# A nanobody against 3-hydroxyacyl-ACP dehydratase

The starting design is a 117-residue nanobody that rests all three CDR loops on a 3-hydroxyacyl-ACP dehydratase from unclassified Flavobacteriales. Every structure and binding outcome here is computed, and nothing has been measured.

Target sequence: MLINDFFTISDVNNEEGTIEAKIQLNASHQIFEGHFPENPITPGVVQIQIVKEIIESVLERTCLLKEMGRCKFMAILNPNENKEINIVLKHSIEDDILKISAQGSSIDKSVTFFKFNAKYA

Starting nanobody: QVQLVESGGGLVQSGDSLRLSCTASGRTLYAYAMGWYRQAPGKRRELVADIRITGRTNYADSVKGRFTISRDNTKDTVYLQMNSLKPEDTAVYYCNAHYPPSGEEYWGKGTQVTVSS

Modelled complex:
Amino acid sequence: MLINDFFTISDVNNEEGTIEAKIQLNASHQIFEGHFPENPITPGVVQIQIVKEIIESVLERTCLLKEMGRCKFMAILNPNENKEINIVLKHSIEDDILKISAQGSSIDKSVTFFKFNAKYA
Amino acid sequence: QVQLVESGGGLVQSGDSLRLSCTASGRTLYAYAMGWYRQAPGKRRELVADIRITGRTNYADSVKGRFTISRDNTKDTVYLQMNSLKPEDTAVYYCNAHYPPSGEEYWGKGTQVTVSS
């Protein structure tokens, strides 16, 4: 579990099918052992896991990833350069399937780190 | 070790206000739902109020309009502002933190609130 270990939620809301979160990243986390000290790279699978854990915390349920679509990692997420990031999740439920459109960006929104769609059971 | 420490309880008169505080220590509980339960002598422990990580709140019908729950994540603290207190509000008030996806849960030791008529 990455929440409260690799990242913390500093602000979050869930209004009209949209979760908006600010998260703080732990640049000193053991997942970066072996990286160059100034250029830690957050793996794409970690970014996907962060989104899942935000969903679980906010919607107060467990989630099992069933399908991933349109997944793009558009910039390197270096926690030394961006200690805090924005995450926006558009969510809906259809036939007991949770559908998510996810985007992560810098606080000033000048950089987009990832976008993907996913379905969870 | 995670500890929840309540404060702000005491003896007050009917119609008075009190503010309870509960501070978490040992780790950050930002993703946890936090709240207050109370137990009067001879009664079941009941939910008073809780607040979710989004700021969404729930209240027992008996306290709606009189009690307000809030949280300050920078201090790992949840507050219960209790206005217009009644003798029926006399109870031990317990702080609770729980993580809904897993059911992981912590309780404080409780703080006594006594409201005299």

Numbering is sequential along each chain, without an antibody scheme. CDR1 lies against target I3, N4 and I9. CDR2 reaches from target V12 and N13, on a strand, across to S57 and E60. CDR3 covers target M1, the helix residues E56 and S57, and E60 in the adjoining loop.

Each candidate carries substitutions in the nanobody and is compared with the reference, the best design so far.

## CDR1 and CDR2 at the target's N-terminal segment

T54->H replaces a CDR2 threonine that packs against target N13. The candidate is predicted to bind much more weakly. No reliable pose emerges, perhaps because the imidazole ring fits poorly where a compact, branched side chain sat.

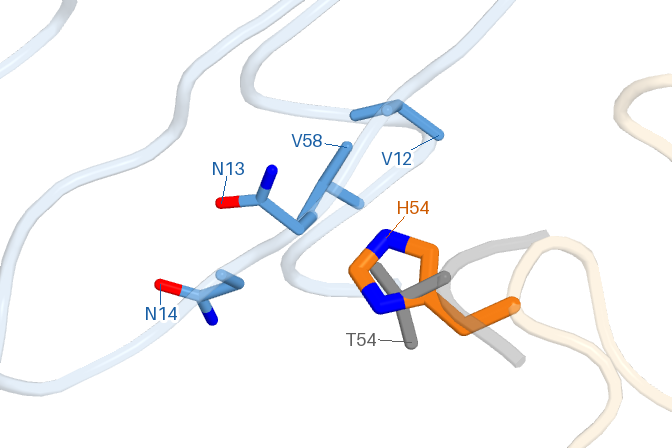
T54->H near target V12, N13 and V58, with the old side chain gray, the new one orange and target residues blue. Throughout, dashed lines are the polar contacts of just the one model drawn; the text counts only contacts that most of the models share.

In CDR1, A31->L enlarges an alanine that touches target I3. This is expected to reduce affinity sharply. The complex cannot be modelled with confidence, so the cause is uncertain, but leucine's forked end may be the wrong shape for this spot.

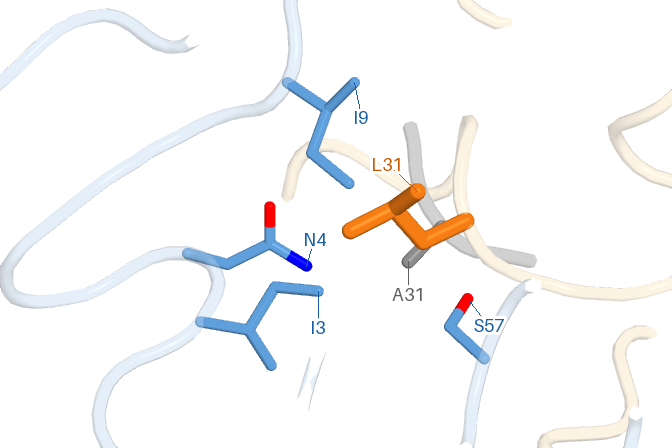
A31->L beside target I3, N4, I9 and S57.

T28->H alters a CDR1 residue whose backbone hydrogen-bonds to target N4. Predicted affinity is essentially unchanged. H28 keeps the bond, as makes sense for a contact that does not use the side chain.

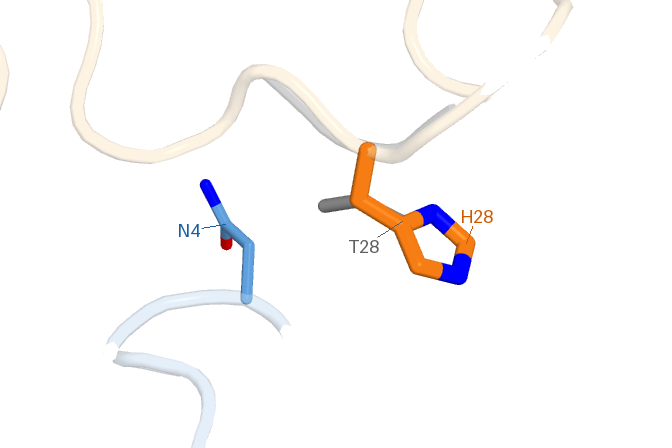
T28->H next to target N4.

A31->D puts a negative charge in place of the methyl group against target I3. Much weaker binding is predicted, with no convincing pose. Burying a carboxylate against a hydrocarbon side chain would probably cost hydration and offer little in return.

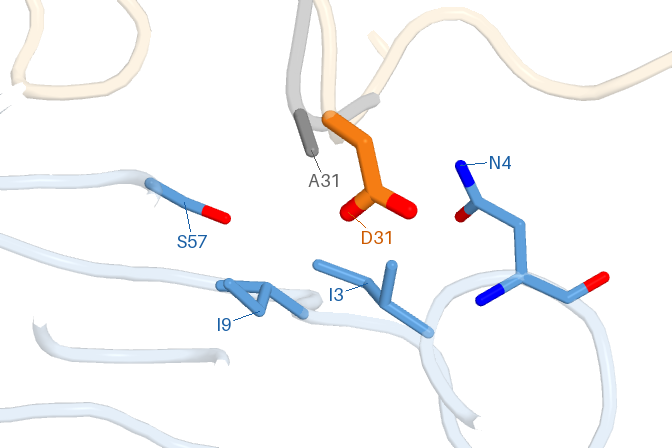
A31->D laid onto the reference pose, with target I3, N4, I9 and S57.

T54->S removes a methyl group from the residue on target N13 and keeps its hydroxyl. The substitution is expected to reduce affinity greatly. The binding mode becomes uncertain, which suggests that a hydroxyl alone is not enough and threonine's shape matters.

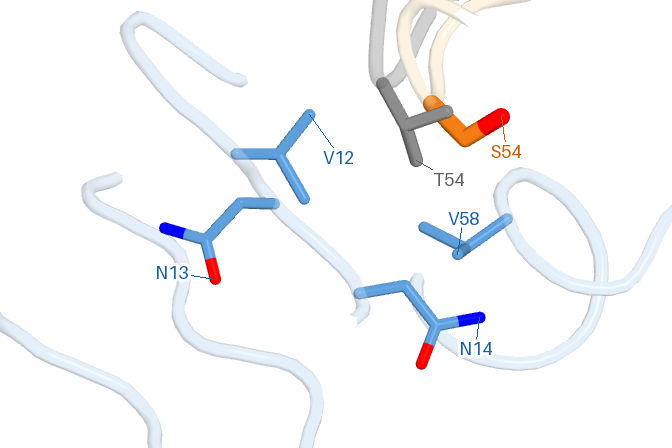
T54->S among target V12, N13, N14 and V58.

## The target helix and the surrounding contacts

Y99->N changes a CDR3 tyrosine that packs on target M1 and S57 and hydrogen-bonds to S57. This candidate is predicted to bind far more weakly and has no well-defined placement. Asparagine can form hydrogen bonds, but it likely lacks the reach and broad surface of the ring.

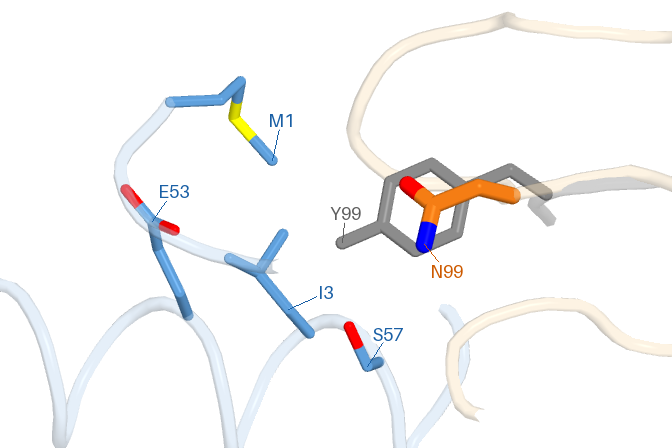
Y99->N facing target M1, I3, E53 and S57.

R52->N + P100->V changes two residues that pack on target E60, one of which, R52, also forms a salt bridge with it. A large drop in affinity is expected. No dependable pose remains. Losing either the charge pair or proline's backbone restraint could be responsible.

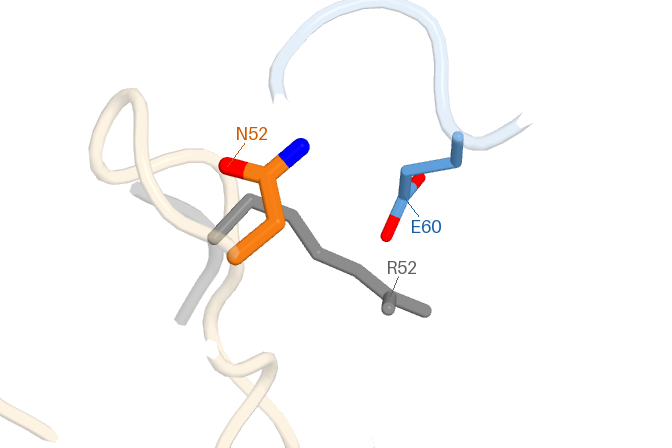
R52->N with target E60.

T54->Y brings a large aromatic group to the position touching target N13. Binding is predicted to be far weaker, and the nanobody finds no settled position. With histidine, serine and tyrosine all faring poorly, the site seems sensitive to both added and lost bulk.

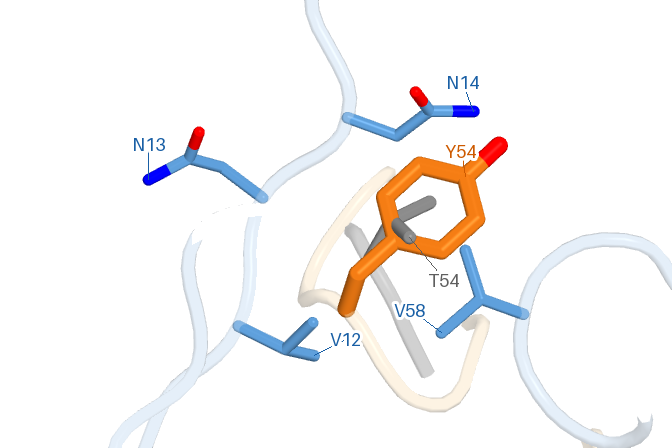
T54->Y near target V12, N13, N14 and V58.

T28->R places a long, positive side chain on the residue whose backbone bonds to target N4. The candidate is predicted to bind about as tightly as the reference. R28 only grazes N4, so this contact appears to contribute little.

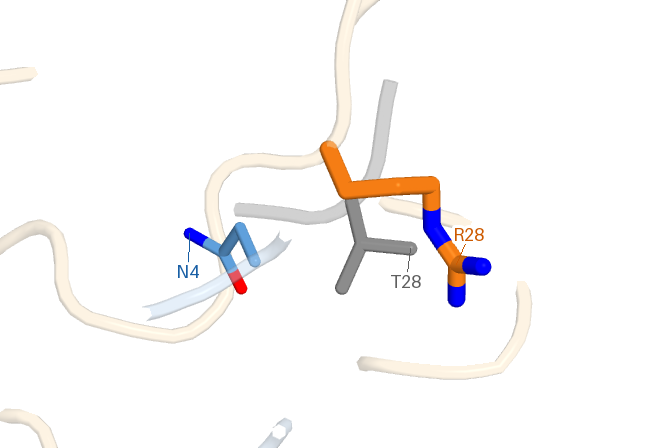
T28->R beside target N4.

P100->K + P101->D replaces the CDR3 prolines that rest on target E60 and E56, respectively. Together they are expected to reduce affinity substantially, and the pose is unresolved. The loop may become too flexible, or D101 may repel E56; the two substitutions cannot be judged separately.

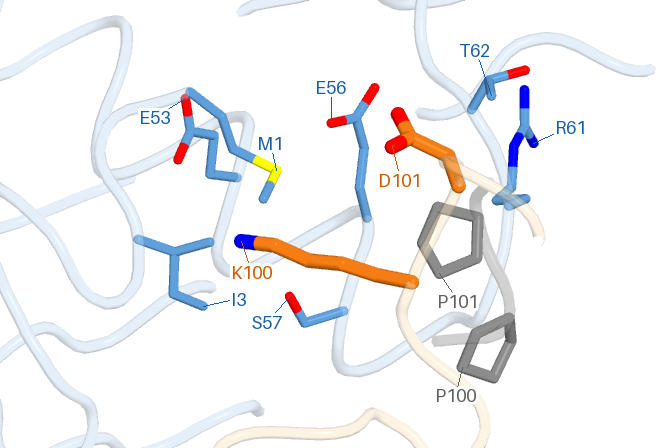
P100->K + P101->D laid onto the reference pose, with target residues including E56, S57 and R61.

Y30->H + P101->Y changes the CDR1 tyrosine on target I9 and the proline on target E56. The prediction is much weaker binding. Without a trustworthy pose, it is unclear whether the smaller ring at 30 or the larger one at 101 is to blame.

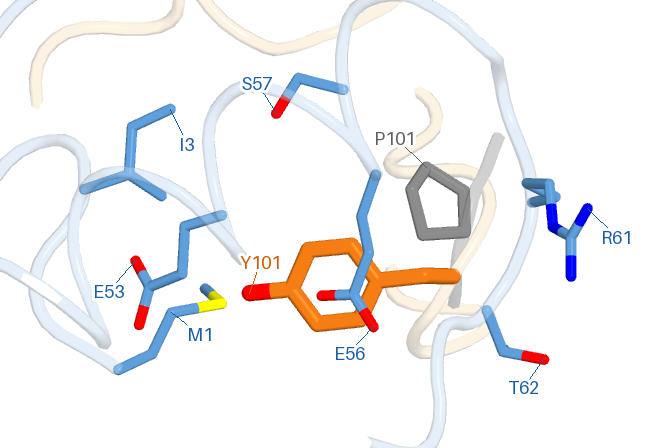
P101->Y with target residues including E53, E56, S57 and R61.

P101->H changes only the proline against target E56. It is expected to reduce affinity steeply, leaving no credible pose. Position 101 is therefore sensitive by itself, plausibly because proline holds CDR3 in a shape that fits the helix.

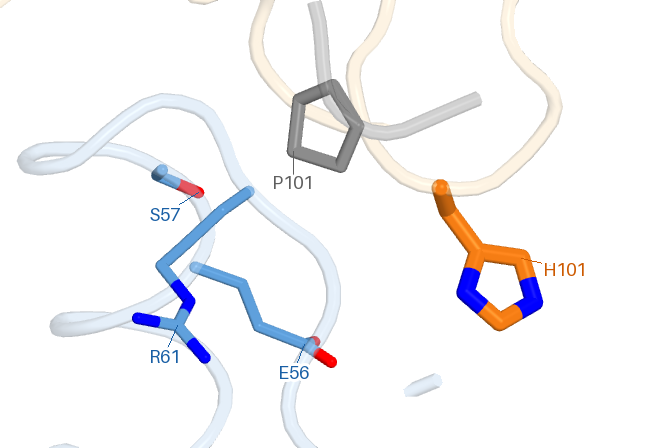
P101->H near target E56, S57 and R61.

A31->I + G55->K changes the alanine on target I3 and a CDR2 glycine with no persistent target contact. This candidate is predicted to bind more tightly and becomes the reference. I31 packs on I3 and K55 makes no lasting contact, while R52 loses its packing on target E60 but keeps the salt bridge. Isoleucine, branched nearer the backbone than leucine, may fit better, although neither substitution is tested alone.

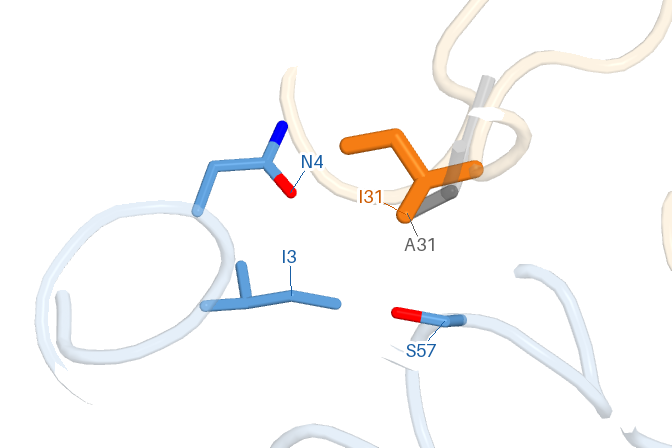
A31->I beside target I3, N4 and S57.

## The target's N-terminus and strand

S102->R lengthens a CDR3 residue that has no regular contact with the target. It is expected to enhance affinity and is carried forward. R102 packs on target M1, and nanobody T54 gains contact with target V12. Arginine's long side chain probably reaches surface that serine cannot.

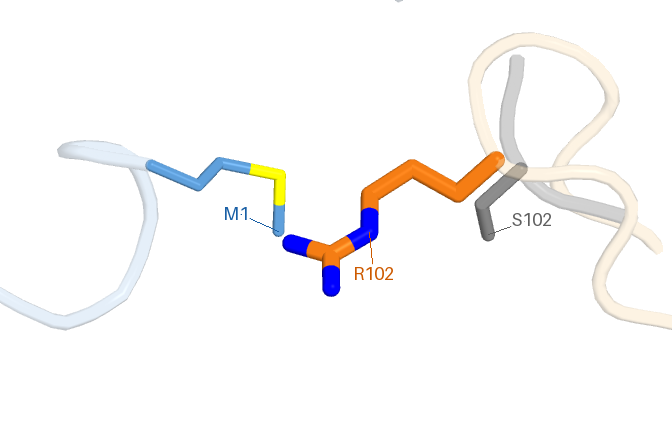
S102->R next to target M1.

I31->V + T54->V shortens the residue on target I3 and swaps a hydroxyl for a methyl in the one on target V12 and N13. The pair is predicted to bind much more weakly. V31 still touches I3, while V54 packs on V12 and V58 and leaves N13. Nanobody I53 loses target V58, and K55 gains a salt bridge to target D11. Shifted CDR2 packing or reduced bulk at 31 may outweigh that new charge pair.

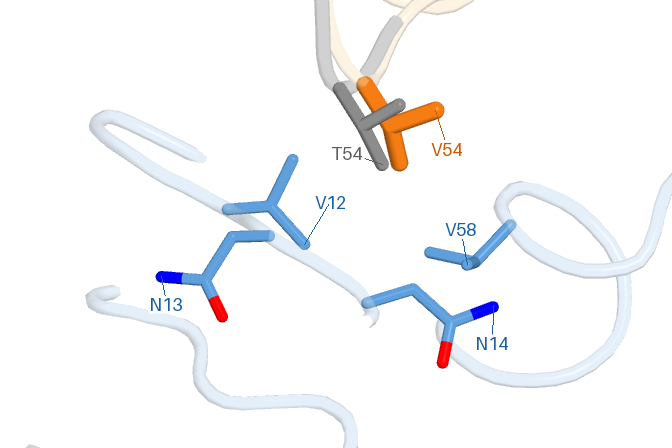
T54->V among target V12, N13, N14 and V58.

Y30->S trims a tyrosine that, in the current reference, hydrogen-bonds to target N4 and packs on N4, T8 and I9. Tighter binding is predicted, making this the new reference. S30 hydrogen-bonds to T8 and the backbone of I9. Nanobody T28 regains its backbone bond to N4, and I31 now packs on N4 too. The small side chain seems to let CDR1 settle against the strand.

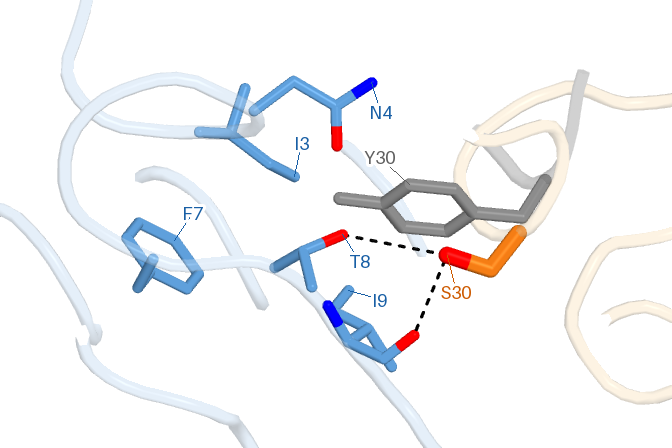
Y30->S with target I3, N4, F7, T8 and I9.

I31->L + R52->F changes the isoleucine on target I3 and N4 and the arginine paired with target E60. This is expected to reduce affinity heavily. L31 keeps only I3, F52 packs on E60 without a salt bridge, and S30 loses its bond to target T8. Either substitution could contribute, and the result agrees with leucine's earlier poor showing at 31.

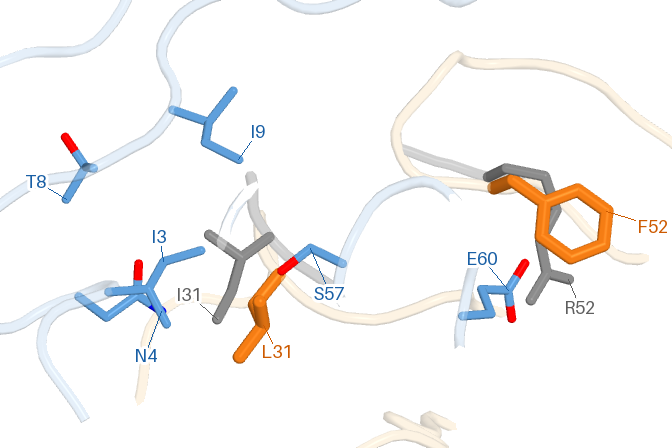
I31->L + R52->F with target residues including I3, N4, T8 and E60.

## The assembled interface

The best design overall carries Y30->S + A31->I + G55->K + S102->R. It is predicted to bind far more tightly than the starting nanobody, with a confidently modelled interface.

Final nanobody: QVQLVESGGGLVQSGDSLRLSCTASGRTLSIYAMGWYRQAPGKRRELVADIRITKRTNYADSVKGRFTISRDNTKDTVYLQMNSLKPEDTAVYYCNAHYPPRGEEYWGKGTQVTVSS

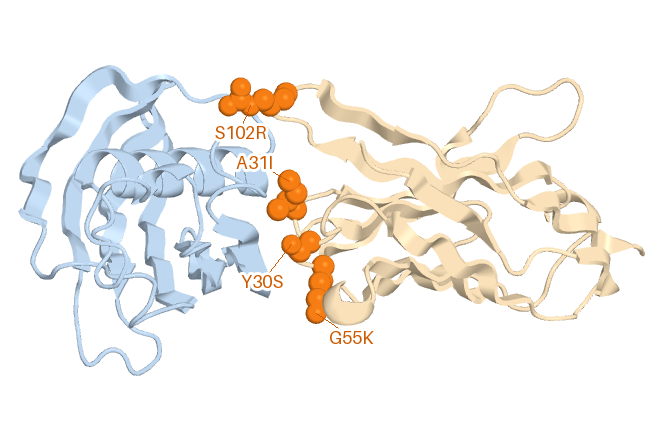
The final complex, with the target pale blue, the nanobody pale orange and side chains that differ from the start as orange spheres.

## What this target wants from a binder

Along the target's N-terminal segment, the predictions favor a small hydrogen-bonding residue at nanobody position 30, facing T8 and I9. They also favor isoleucine at 31 against I3 and N4, though its gain comes only alongside K55. Position 28 tolerates varied side chains, and neighboring R27 bonds to the backbone of target N4.

In CDR2, the favored designs keep R52 paired with target E60, I53 on target V12, S57 and V58, and threonine at 54 against target N13. In CDR3, they keep Y99 on target S57 and both prolines over target E56, E60 and R61, with a long arginine at 102 reaching target M1.

The predictions argue against leucine or aspartate at 31, replacing T54 or P101, and shrinking Y99. Candidates that give up the salt bridge to E60 also fare poorly, though each carries a second substitution.